# Nanobody side chains against a Bacteroidota phosphoribosylpyrophosphate synthetase

The surface this nanobody covered combined an exposed helix, neighbouring strands and several aspartate-bearing loops, offering both hydrophobic patches and negative charges. The target was a phosphoribosylpyrophosphate synthetase from Bacteroidota, possibly just one domain of it.

Target sequence: MAQTTPIPQMKTLNACLDKMIEQGYTENFKAENGGLQSLDSNKVYSPRDIKVVNFYRFEGISNPDDNSILYVIETSDGKKGTLIDAYGAYADPAVAKLIVDIDEIQKQEHFSEKH

Starting nanobody: QVQLVESGGGLVQAGGSLRLSCAVSGRTSRTRAMGWFRQAPGKEREFVATIRWGSGDTLYADSVKGRFTISRDTAKNMVFLQMNSLKIEDTALYYCAVASFWNPRLGVRPVFYSYWGQGTQVTVSS

Computed backbone of the complex, before any changes:
Amino acid sequence: MAQTTPIPQMKTLNACLDKMIEQGYTENFKAENGGLQSLDSNKVYSPRDIKVVNFYRFEGISNPDDNSILYVIETSDGKKGTLIDAYGAYADPAVAKLIVDIDEIQKQEHFSEKH
Amino acid sequence: QVQLVESGGGLVQAGGSLRLSCAVSGRTSRTRAMGWFRQAPGKEREFVATIRWGSGDTLYADSVKGRFTISRDTAKNMVFLQMNSLKIEDTALYYCAVASFWNPRLGVRPVFYSYWGQGTQVTVSS
């Protein structure tokens, strides 16, 4: 019988972040001025230069203020990192807008390929 | 592993001052934020202040703003809390903590700090 164990799906934000850092996702990003800024280099990326390759949500067990989301990001210049936000009542509107803008650009590129 | 050691606690009269220090050792290359939290008997651990490691940006709890100052020395891997105009309600066990990311919305929550010191007692008497 094949081993089926619960994957230690990153039960906490901190565990997930440690794993992403081990995989080379070491840049710490924030949403800033309609784009993504590296807190390490201060470089700012437009939504066209950003790829969200995965994301993970974490629910606070006893406090919804502990709800968080981690976006795994790769940039066009080859940086790999994470963008971390609250979700729910304390979510950062700048992150929400950025994620929508990235998604819309992806949809526009797909649309252009069909025409 | 990261290890944190607080020092500088003690007994002080109301209106007095103390300076807490926290030395960080071990695998410190991913330190992005450090914070001070405190816990009085019978209460939950409460946010005091946090500092972004790279830039020095700070955030304070309203109850300590204007009285406490967090600072850091990146060369020595230390964080400090200067506590002035101390009040009886500042009496608590003070912890330093480190996080691998900086976010001012999340940095007020203890759960997002991955390593903790054992604490240093501050007691403010009348």

All structures and outcomes here are model predictions, untested by experiment. Numbering is sequential along each chain rather than by an antibody scheme. Every replacement was made in the binder, and each step was compared with the incumbent, the best design up to that point.

## Step 1: R105K/R109K/F112Q

With R105K/R109K/F112Q in CDR3, predicted affinity fell. R105 and R109 had formed salt bridges with the target's D92 and D66, while F112 had packed against target L13, D66 and S68. The variant adopted a different pose: K109 and Q112 had no stable contacts, and K105 lay against the target helix at N14, L17, D18 and I21. Keeping the charges did not preserve the arrangement, though no single replacement could be blamed.

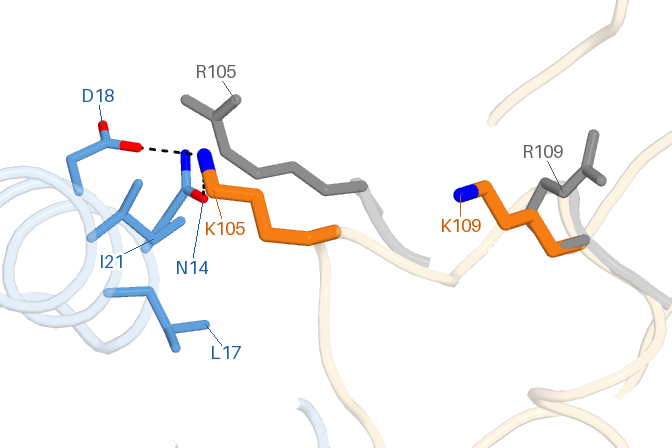
R105K and R109K near target N14, L17, D18 and I21, with the old binder laid onto the new pose (old side chains gray, new orange, target residues blue). The close-ups each come from a single predicted structure, whose polar contacts are dashed; the discussion ignores those that don't recur across predictions.

## Step 2: F101H

F101H was expected to reduce affinity. The CDR3 phenylalanine had rested on a hydrophobic patch formed by the target's L13, L17 and I84, and with histidine no reliable pose emerged. A smaller, more polar ring probably suited those aliphatic side chains less well.

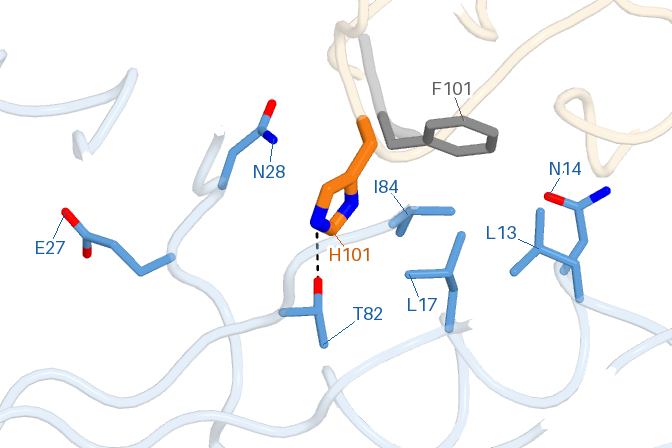
F101H with target L13, L17, I84 and nearby residues.

## Step 3: R30P/F101S/R105K

Computed binding went down sharply for R30P/F101S/R105K. R30 in CDR1 had packed against the target's I21, and R105 had supplemented its salt bridge with a hydrogen bond to the backbone of target Y90. These residues changed along with the F101 ring, and the complex could not be modelled confidently, so their shares of the loss remained unknown.

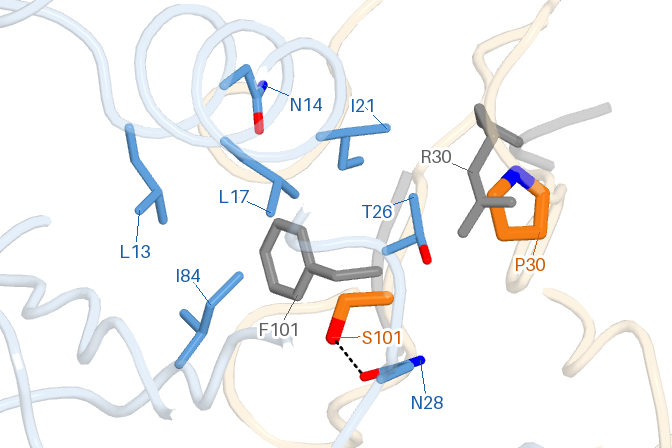
F101S and R30P with target L13, L17, I21 and I84 among the residues drawn.

## Step 4: S100P/W102Y/S114N

The modelled interface deteriorated greatly with S100P/W102Y/S114N. The CDR3 serines had touched the target helix at L17 and N14, while W102 had packed against target L39 and hydrogen-bonded through its backbone to target N28. No dependable pose remained. Proline may have constrained the loop, or tyrosine may have covered less surface.

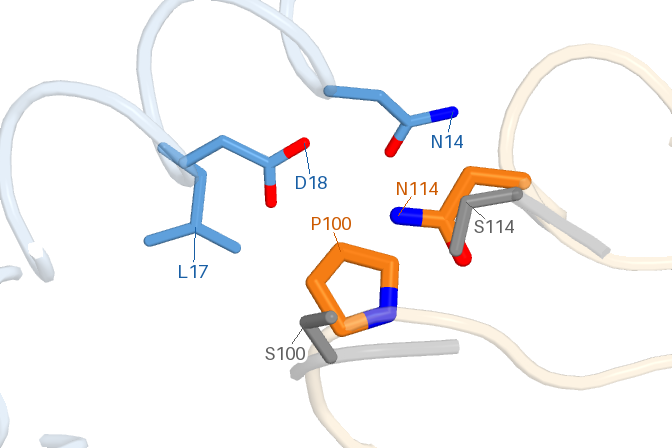
S100P and S114N beside target N14, L17 and D18, with the variant laid onto the earlier pose.

## Step 5: F101V

The F101V variant was expected to be a much weaker binder. Its placement on the target was uncertain. Valine is hydrophobic, but its short, branched side chain probably could not span the target's L13, L17 and I84 as the ring had.

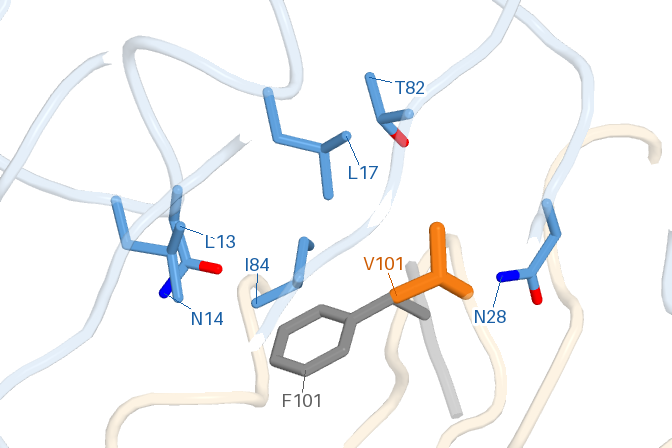
F101V with target L13, L17, I84 and their neighbours.

## Step 6: R32I

R32I left predicted affinity about level, and the incumbent stayed. This CDR1 arginine had formed a salt bridge with the target's D40 and a hydrogen bond to the backbone of T26, whereas isoleucine only grazed target N28. Elsewhere, R105 gained packing on target A91, while S100 lost target L17 and W102 lost its hydrogen bond. R32's polar contacts seemed dispensable, perhaps because water competes well for exposed charges.

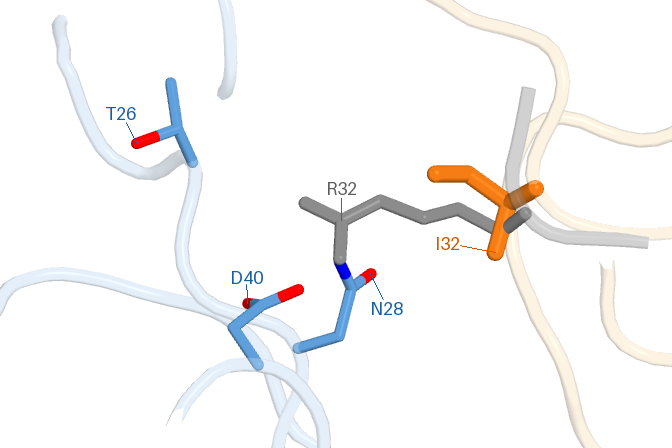
R32I beside target T26, N28 and D40.

## Step 7: F112I

Predicted affinity fell steeply with F112I. The CDR3 ring had lain against the target's L13, D66 and S68, and the isoleucine variant found no convincing pose. This site probably needed a broad, flat side chain as well as hydrophobicity.

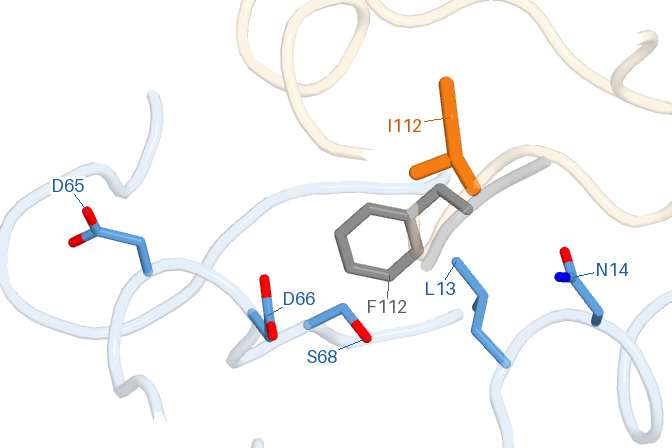
F112I near target L13, D66 and S68, with the variant laid onto the earlier pose.

## Step 8: R32K/L106R/R109Q

R32K/L106R/R109Q was expected to reduce affinity severely. L106 in CDR3 had packed against the target's D85 and A86, and glutamine could not reproduce R109's salt bridge to target D66. With no trustworthy pose, the cause was unresolved, although the earlier tolerance at position 32 made the CDR3 replacements likelier suspects.

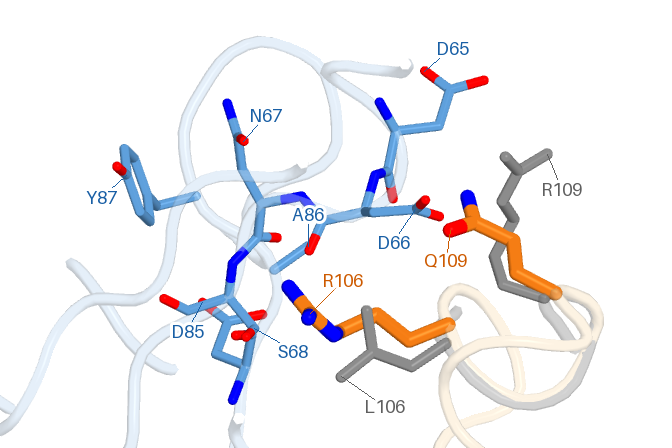
L106R and R109Q near target D65, D66, D85 and A86, with the variant laid onto the earlier pose.

## Step 9: R30E

After R30E, computed binding went down a long way. No pose was well supported, and the arginine's one contact, with the target's I21, hardly explained so large a loss. Adding negative charge near an acidic surface may have contributed.

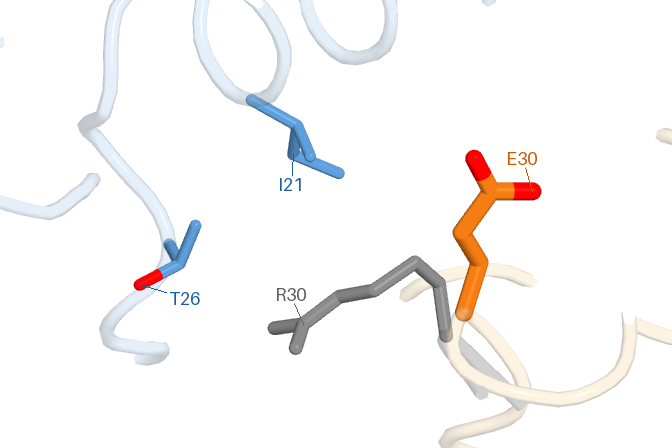
R30E beside target I21 and T26, with the variant laid onto the earlier pose.

## Step 10: R109E

R109E made for a much weaker predicted binder. Arginine had packed against the target's D65 and paired with D66, and the glutamate variant could not be placed with confidence. Reversing the charge beside two aspartates probably turned attraction into repulsion.

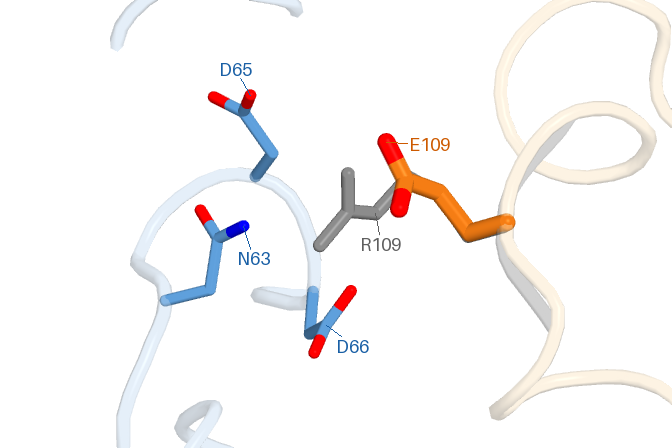
R109E near target N63, D65 and D66, with the variant laid onto the earlier pose.

## Step 11: F101A

The modelled interface deteriorated with F101A. Alanine only brushed the target's L17, N28 and I84, and the binder's F112 gained contact with I84 while losing target D66 and S68. That shift may have partly compensated for the missing ring. Alanine cost less than valine had, so size alone did not explain this position.

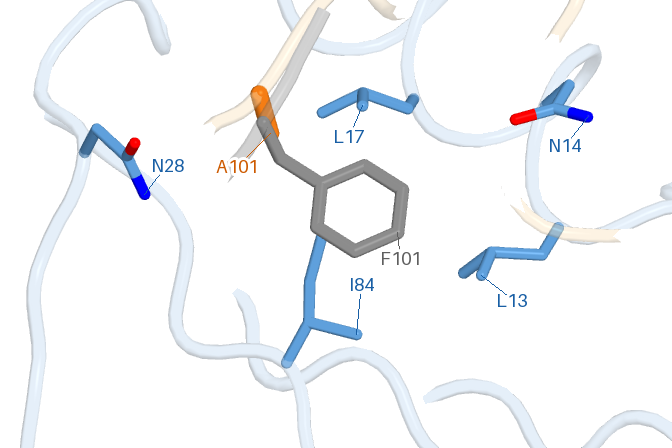
F101A with target L13, N14, L17, N28 and I84.

## Step 12: S100R

Predicted affinity rose with S100R, and this variant became the incumbent. Serine had packed against the target's L17, whereas arginine formed a salt bridge with D18 on the same helix. The longer, positive side chain apparently exploited a charge the starting design had left unpaired.

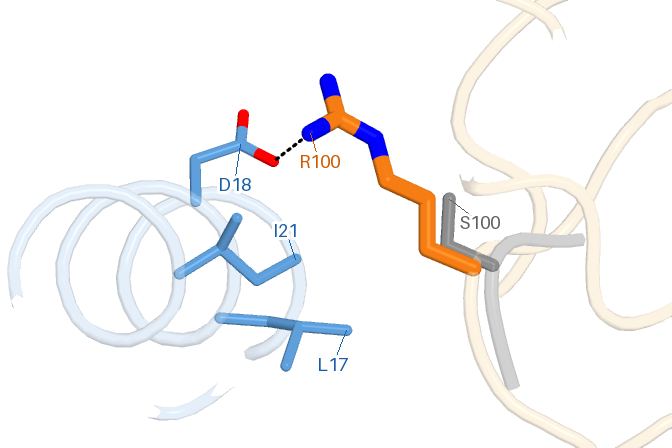
S100R beside target L17, D18 and I21.

## Step 13: R30N/T31I/S114K

Added to S100R, R30N/T31I/S114K was expected to enhance affinity, and all three were carried forward. In CDR1, N30 kept the packing on the target's I21, and position 31 had no persistent contact before or after. S114 had by now only skimmed target N14, but lysine packed against it and formed a second salt bridge to target D18. R100 also gained a hydrogen bond to N14's backbone. Lysine was a plausible contributor, though this step could not separate the three.

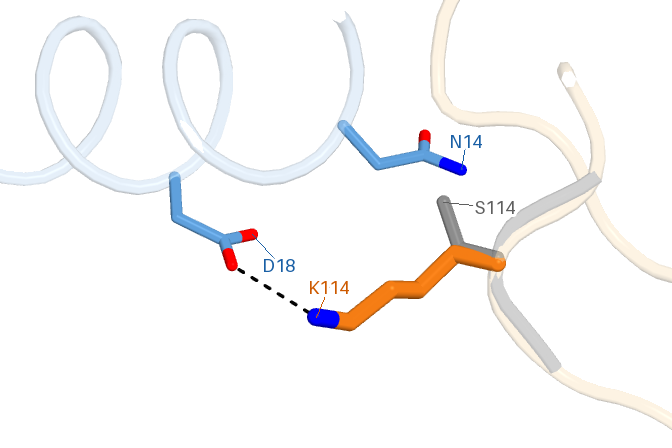
S114K beside target N14 and D18.

## Step 14: K114N

With K114N, computed binding went down heavily. Asparagine still packed against the target's N14 but lacked the salt bridge to D18. The binder also lost R100's hydrogen bond and N30's contact with target I21. This single replacement suggested that lysine's charge and reach mattered, so K114 stayed.

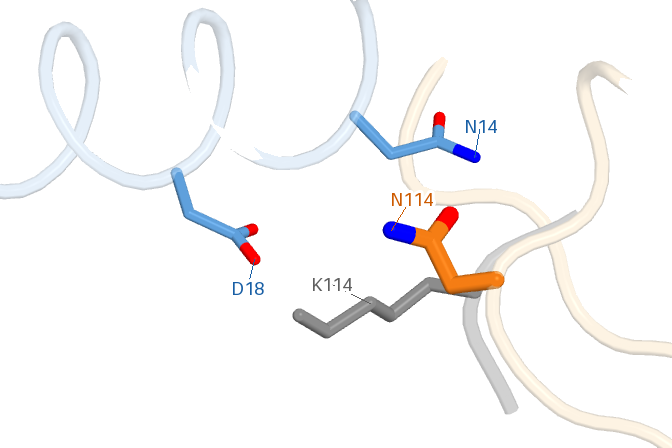
K114N beside target N14 and D18.

## Step 15: F101E

F101E was expected to give a far weaker binder. In the incumbent, the ring had packed against the target's L13 and I84. Glutamate touched target L17, N28 and I84 and hydrogen-bonded to N28 and T82, while the binder's N30 and F112 lost target I21 and D66, respectively. The new hydrogen bonds probably could not repay the cost of putting a charge on a hydrophobic patch.

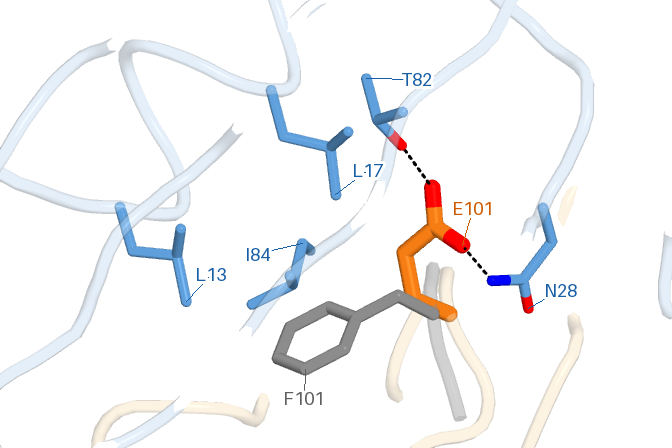
F101E with target L13, L17, N28, T82 and I84.

## Step 16: L106K

Predicted affinity fell a great deal with L106K. Leucine had packed against the target's D85 and A86, but lysine kept only A86, and N30 again lost target I21. Despite nearby aspartates, no salt bridge formed, suggesting that this site favored nonpolar packing over positive charge.

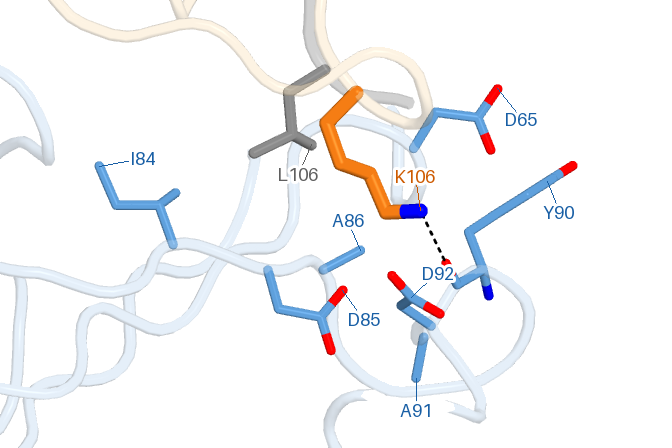
L106K with target D85, A86, D92 and surrounding residues.

## Step 17: G107L

The modelled interface improved with G107L, which was kept. Neither glycine nor leucine at this CDR3 position made a lasting target contact, and N30 lost its packing on target I21, so the contacts did not explain the gain. Replacing a flexible glycine may have steadied the loop.

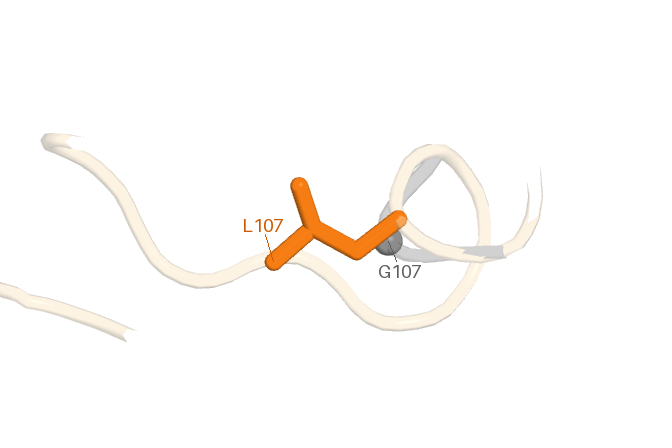
G107L, with no target residue close enough to be drawn.

## What the predictions favor on this target

The best design carried R30N/T31I/S100R/G107L/S114K. It had a confidently modelled interface and was expected to be a much stronger binder than the starting nanobody.

Final nanobody: QVQLVESGGGLVQAGGSLRLSCAVSGRTSNIRAMGWFRQAPGKEREFVATIRWGSGDTLYADSVKGRFTISRDTAKNMVFLQMNSLKIEDTALYYCAVARFWNPRLLVRPVFYKYWGQGTQVTVSS

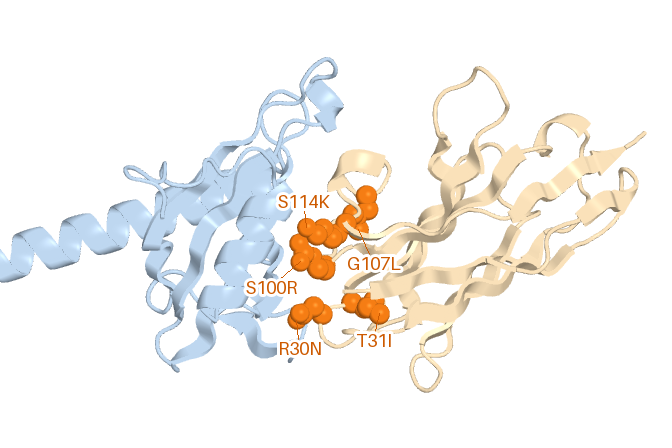
The final complex, with the target pale blue, the binder pale orange and side chains that differ from the start as orange spheres.

CDR3 carried most of the interface. The predictions favored phenylalanine at binder positions 101 and 112, covering the target's L13, I84 and their surroundings, and leucine at 106 against target D85 and A86. They also favored long, positive side chains that could reach an aspartate: R100 and K114 for target D18, and R109 for target D66.

The binder's W102, N103, R105 and V111, along with R52 in CDR2, supplied further contacts but were never tested alone. Position 32 tolerated isoleucine, and leucine was preferred to glycine at 107 without any direct contact.

The changes to avoid, by these predictions, were smaller or polar substitutes for either phenylalanine, glutamate at 30 or 109, asparagine at 114 and lysine at 106. Even on this acidic surface, added positive charge appeared to help only where it found a partner.